# A minibinder for YbeY, side chain by side chain

On the endoribonuclease YbeY from Clavibacter sepedonicus, a helix bearing a tryptophan lies beside a largely hydrophobic stretch of strands, with acidic loop residues and a cluster of histidines nearby. A 63-residue minibinder covered this surface with its first helix, its third helix and its C-terminal tail.

Target sequence: MSIEINNESAVEVDEPLIQRLATYALDTLHVHPDAELAIVMVDEGAMEQLHVQWMDEPGPTDVLSFPMDELRPGTEDRPTPAGLLGDIVVCPQVAAEQAVTAGHSTMEEILLLTAHGILHLLGFDHAEPDEEREMFGLQRDILIGFAMSERGR

Starting binder: RELNWKEKIFFRLLRKVLRERGRPSELSREEAKRIVLSFGDTAEFLRYLRENFGDDAAVKVFR

Co-folded model of the target and the binder:
């Protein structure tokens, strides 16, 4: 029961698919199987409130991450301890808009944002060029690897 | 009553702040839940954190 997914938005989403992506990402990053993660989908109004209140920026955004225990990725021999990764809040309406520009489906964008949020919870950032290269490289590898694993379903 | 999704975030953040201050057992889970249910919005929660744990208890959020 390590991953909780709730849809508090008016947009239908494939929660089992999000669950599988999140599980894949955590396994790939060697996170303890008992580590806890919460993912919630919210509408634009709720996201705008969070965005203004926590970051002082207007309008809704695509994803916000709330790290808790500040865990870091593990290795095969030394996985991340069990603990509370934190919360990821995604706005499917913003994801849908971004998906059009990106040329892929809304669900593909939601998976991308979920992987992005997981990396933030594990201490990655993209404030500097080297950080950006590392984080987005991992993000891309997770999304490609997950897509390949899903082909055998 | 059960915590809604936003109250769950507040609950986890309160527990995080207590842990960082070396006080993880100061409030039981039920006591923390009652405190979280007392807030009407995010602004009340952030004020509670400032008043009880100081400005350096700020929680960093990422996009």

Nothing here was measured: every structure and every effect on binding is a prediction. Each mutant was made from the best design so far, and all mutations were in the binder.

## Helix 1 and the tail

The first mutant combined R12→M and R63→Q. In helix 1, R12 lay against the target's M68 and L84 and formed a salt bridge with D87. At the tail's tip, R63 touched target M55 and T61, paired with D62, and hydrogen-bonded through its backbone to H116, H120 and H126. Predicted affinity fell sharply. No reliable bound structure emerged, perhaps because both salt bridges were gone.

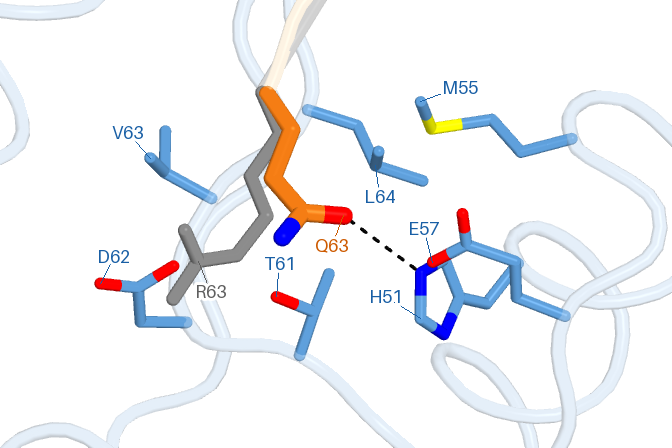
R63→Q near target M55, T61 and D62, with the old side chain gray, the new one orange and target residues blue. Here and below, any dashes link polar atoms that lie close in one sampled model; some don't hold up in repeat predictions, and the text doesn't count them.

Next came W5→N and V61→Y. W5, in helix 1, rested on target E8, V40, V42, A46, L50 and V89, and the tail's V61 on target W54, L64 and F66. Carrying both mutations, the binder formed a far weaker predicted interaction than the best design so far. Its placement became uncertain. Small, polar asparagine probably covered the greasy patch poorly, though tyrosine may also have crowded the tail.

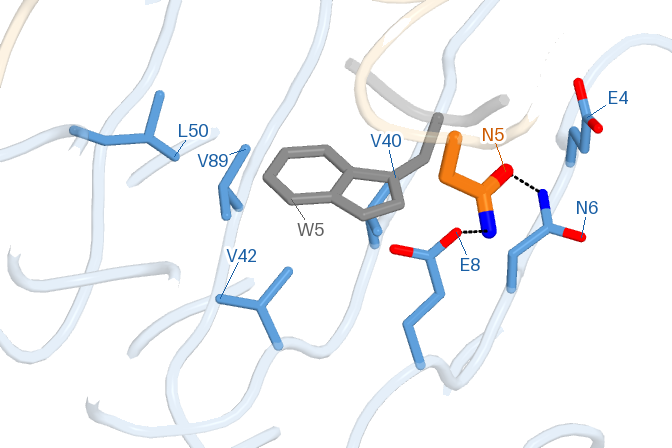
W5→N among target E8, V40, V42, L50 and V89.

R63→H, on its own, replaced the arginine paired with target D62. Modelled binding was about unchanged. Histidine hydrogen-bonded to target T61 and D62 and kept the packing and backbone bonds, suggesting that this site did not require a salt bridge. The mutation was not kept.

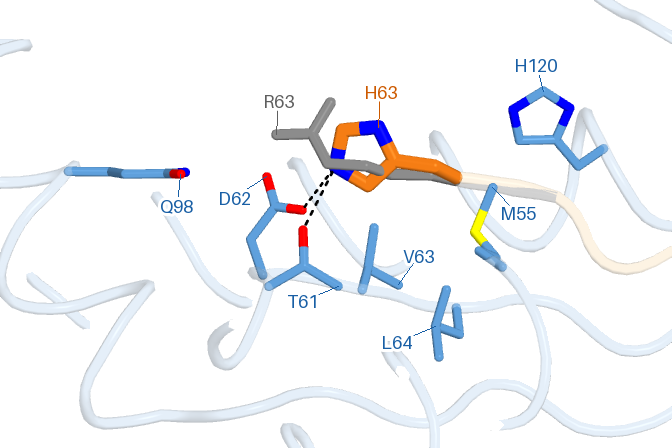
R63→H beside target M55, T61, D62 and H120.

## Around the target's W54 and D87

Another mutant joined S25→A, L27→F, K33→E and L46→Q. Of the old residues, only L46 in helix 3 had a steady target contact, with W54. Predicted binding moved little either way, so the starting design stayed. Q46 still leaned on target W54 and added a hydrogen bond to the backbone of Q53. Meanwhile, binder R63 traded its bonds with target T61 and D62 for one with H51, so gains and losses may have cancelled.

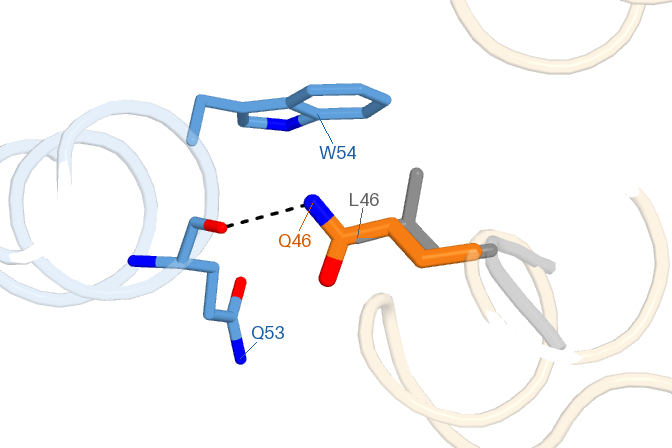
L46→Q next to target Q53 and W54.

R12→W changed only the arginine that touched target M68, L84 and D87. The prediction put it far behind the best design so far, without a dependable bound position. Arginine offers both a greasy stem and a charged tip, and a rigid, neutral ring probably could not serve this mixed patch.

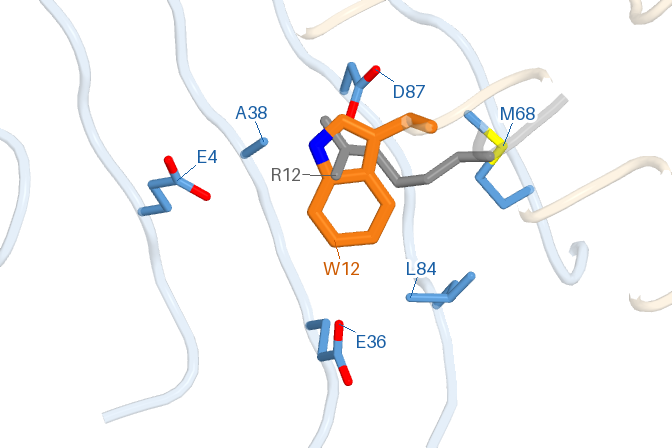
R12→W near target M68, L84 and D87.

V61→A shortened the tail residue resting on target W54, L64 and F66. Computed binding was on par with the best design so far, and valine stayed. Alanine still reached target W54 and F66, which apparently sufficed, even though binder I9 lost its contact with target F66 and binder T42 its hydrogen bond to target Q53.

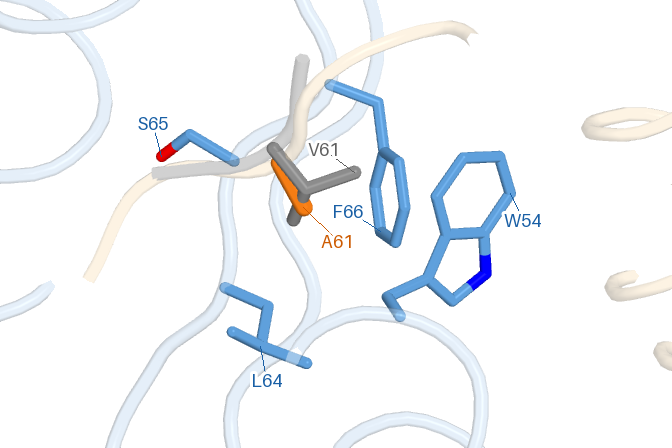
V61→A beside target W54, L64 and F66.

V59→I enlarged another tail residue touching target W54. Predicted affinity went up, and the mutation was carried forward. Isoleucine had the same partner, so its extra carbon may simply have fitted more snugly against the ring.

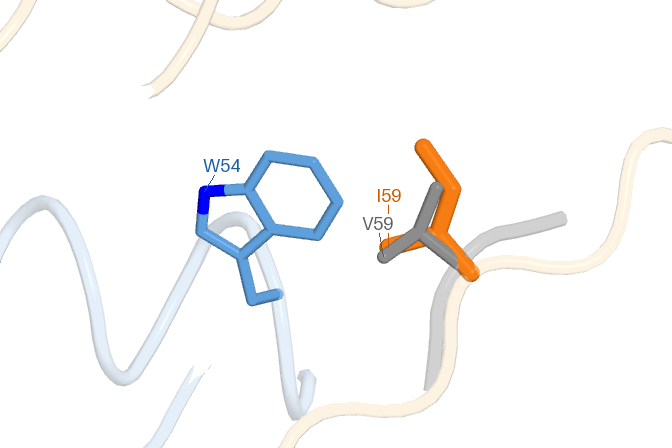
V59→I against target W54.

## The acidic rim and helix 3

K6→N, K8→S, K16→Y and K60→E replaced four lysines. In helix 1, K8 paired with target E4, while K16 lay on target M68 and paired with E70. K6 only grazed target Q49 and L50, as the tail's K60 did target S65, P67 and D125. With these mutations, the modelled interaction was far weaker than that of the best design so far. No convincing complex formed. Losing so much positive charge opposite an acidic surface was a plausible cause.

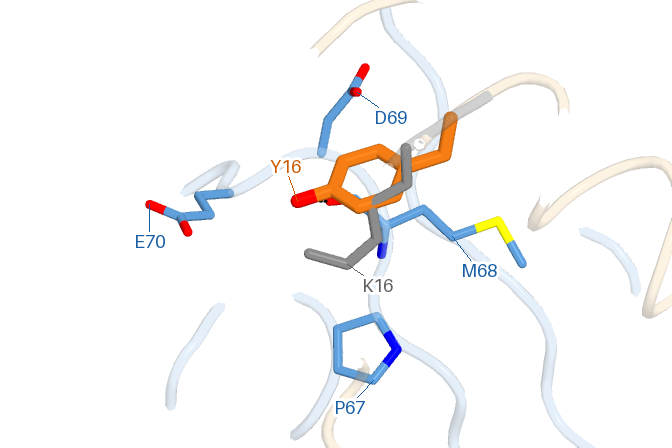
K16→Y by target P67, M68, D69 and E70.

E20→D, A43→S, F45→Y and V61→L were examined together. E20 sat near the like-charged target E70, A43 brushed target Q53, F45 lay on target W54, and V61 touched target W54, L64 and F66. Predicted binding was diminished. L61 exchanged target L64 for M55, Y45 left target W54, D20 had no steady partner, and S43 still brushed target Q53. Binder K16 also lost its salt bridge. These losses may have outweighed new contacts, including a salt bridge from binder R15 to target E36.

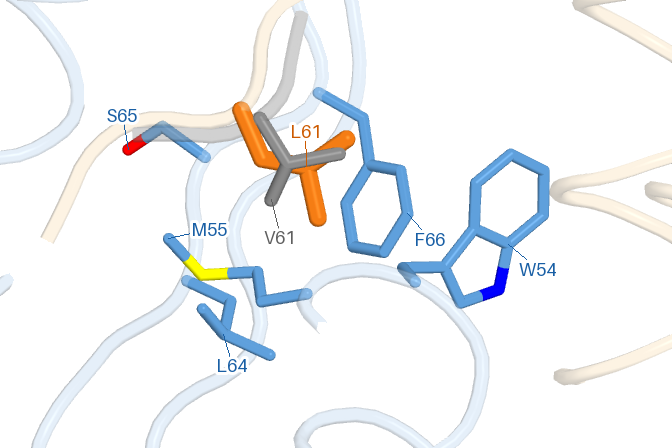
V61→L among target W54, M55, L64 and F66.

K16→H altered just the lysine touching target M68 and E70. The direction of predicted binding was downward. Histidine stayed on target M68 and hydrogen-bonded to its backbone but made no salt bridge with E70, probably because it is shorter and mostly uncharged.

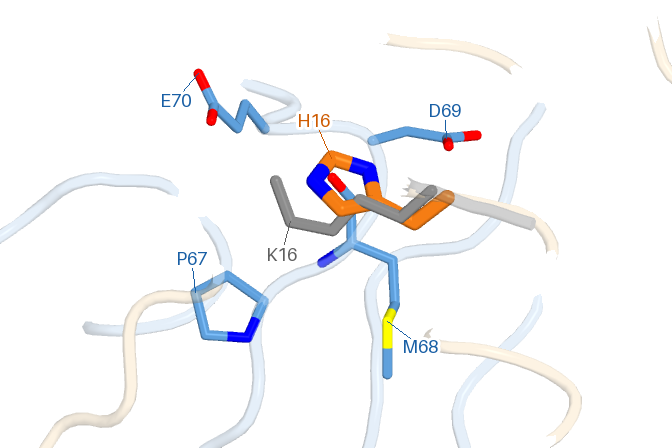
K16→H near target M68 and E70.

K8→E reversed the charge facing target E4, while F45→L removed a helix 3 ring from target W54. In the prediction, this pair came out far behind the best design so far. Neither new residue held a steady contact, and binder T42 stopped packing against target Q53 and W54, although binder F10 now reached that tryptophan. Charge repulsion and looser helix 3 packing could both have contributed.

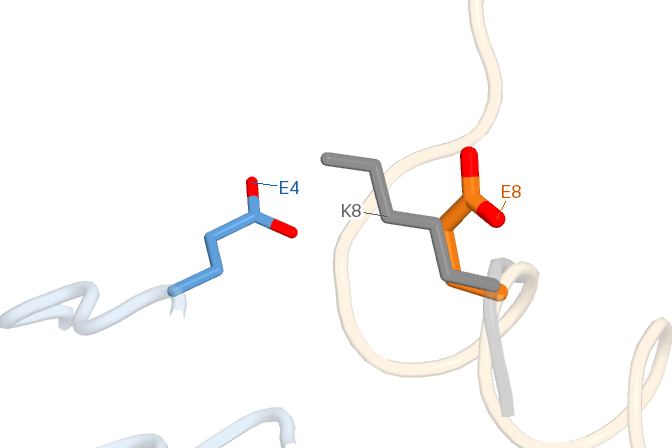
K8→E opposite target E4.

The next mutant carried T42→G, L46→K, F62→Y and R63→H. T42 touched target Q53 and W54, and L46 the latter. F62 lay against target P67, H120 and D125, with a backbone bond to S65, while R63 paired with target D62. Computed binding was better than that of the best design so far, and all four were kept.

G42 only skimmed target Q53, but K46 lay along Q53 and W54 and hydrogen-bonded to the Q53 backbone. Y62 preserved the old contacts, H63 bonded to target T61 and D62, and binder K16 gained a bond to the target's P67 backbone. Lysine's long stem and polar tip may have suited position 46, but no mutation could be credited alone, and R63→H by itself had been neutral earlier.

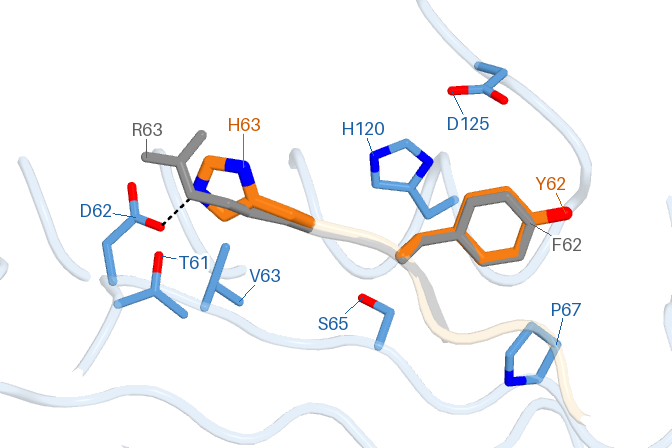
R63→H and F62→Y with target T61, D62, S65, P67, H120 and D125.

## The target's acidic loop and the binder's outer positions

K16→R replaced the lysine that now engaged target P67, M68 and E70. Predicted affinity went down. Arginine made the same contacts, salt bridge included, so they did not explain the drop.

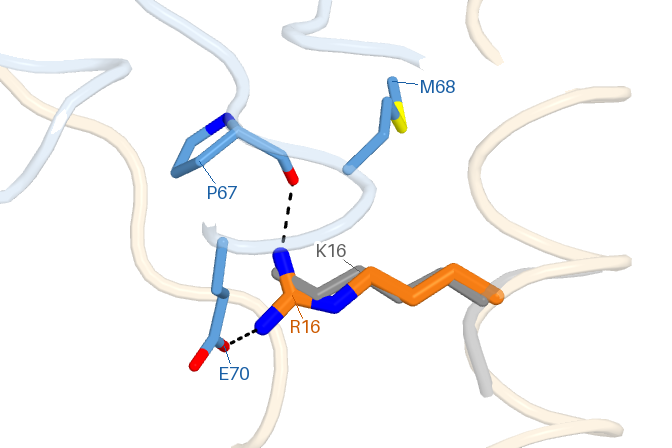
K16→R beside target P67, M68 and E70.

K16→R then returned with R12→A, F45→M and H63→N. The old K16 and R12 paired with target E70 and D87 respectively, F45 rested on target W54, and H63 bonded to target T61 and D62. Carrying all four, the binder had a far weaker predicted interaction than the best design so far and could not be placed reliably. Losing R12 fitted the earlier pattern, though the other mutations may have shared the blame.

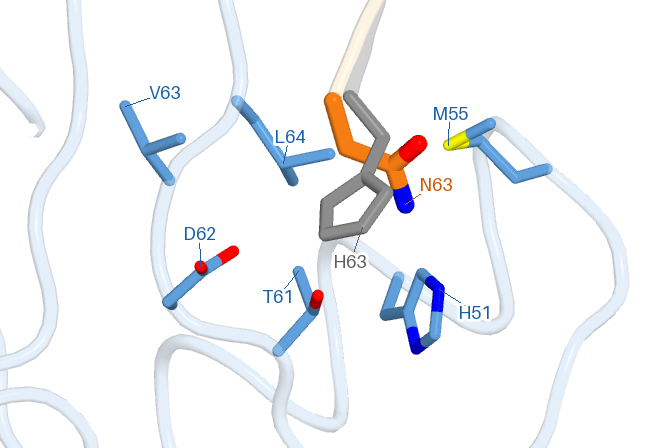
H63→N near target M55, T61 and D62.

E2→P, L18→M, R19→K and E51→K were examined as a set. Only R19, in helix 1, had steady target contacts: a salt bridge with D69 and a hydrogen bond to the M68 backbone. Modelled binding was reduced. K19 made only glancing contact with target D69, suggesting that lysine lacked arginine's reach, although indirect effects of the other three remained possible.

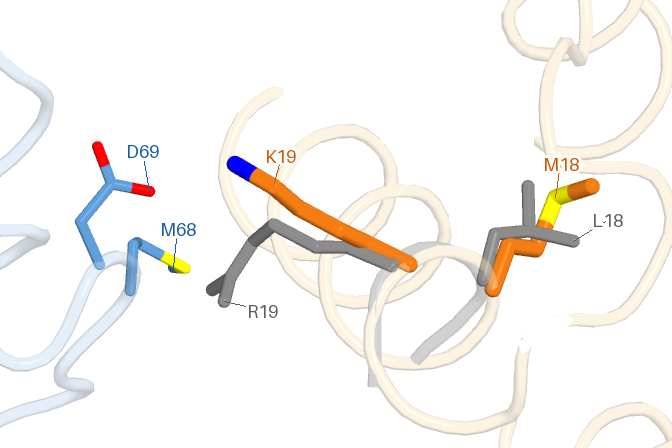
R19→K and L18→M with target M68 and D69.

K33→A in helix 2 and A57→V in the loop after helix 3 changed residues with no steady hold on the target. Predicted binding moved upward, and both were kept. Neither new residue made a steady contact either, leaving the gain unexplained.

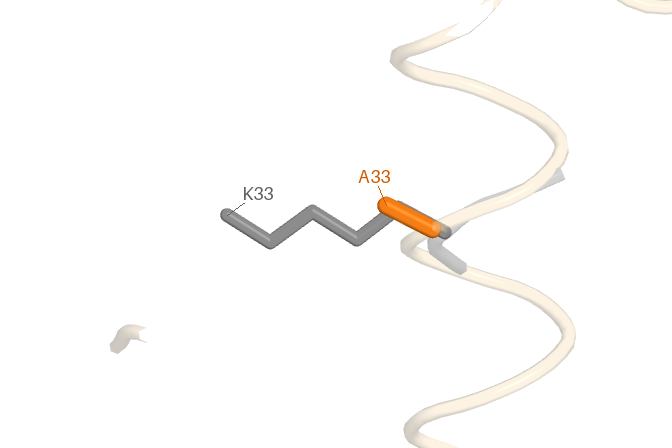
K33→A, with no target residue close enough to draw.

## What this surface wants

That mutant was the overall best, with predicted binding far better than the start. It carried K33→A, T42→G, L46→K, A57→V, V59→I, F62→Y and R63→H.

Final binder: RELNWKEKIFFRLLRKVLRERGRPSELSREEAARIVLSFGDGAEFKRYLRENFGDDVAIKVYH

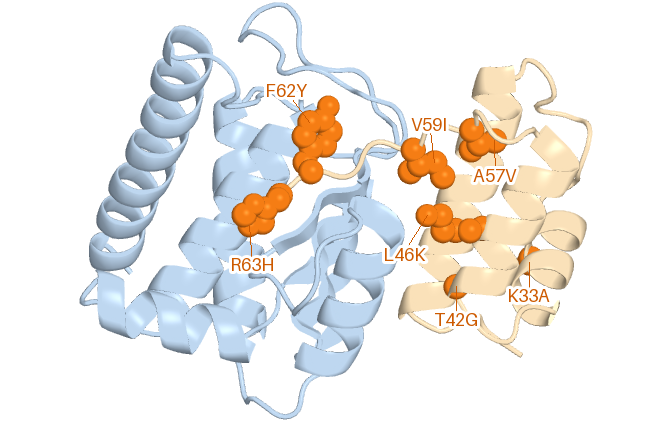
The final complex, with the target pale blue, the binder pale orange and side chains that differ from the start as orange spheres.

The predictions favored a first helix that combined hydrophobic packing with positive charge. Binder W5 covered the target's patch around V40, V42 and L50, with binder I9 and L13 on target F66 and M68. Binder K8, R12, K16 and R19 met target E4, D87, E70 and D69, respectively. Single mutations supported arginine at 12 and specifically lysine at 16, while the case for positions 5, 8 and 19 rested on combined mutants.

Around target W54, the favored arrangement was phenylalanine at 45, a side chain with a hydrocarbon stem at 46, isoleucine at 59 and a small hydrophobic residue at 61. The tail ended with an aromatic ring at 62 and histidine or arginine at 63, its backbone bonded to target S65 and the histidine cluster.

The predictions argued against stripping or reversing positive charge on helix 1 and, less firmly, against shrinking W5, replacing F45 or enlarging V61. Even a swap between lysine and arginine could lower predicted binding.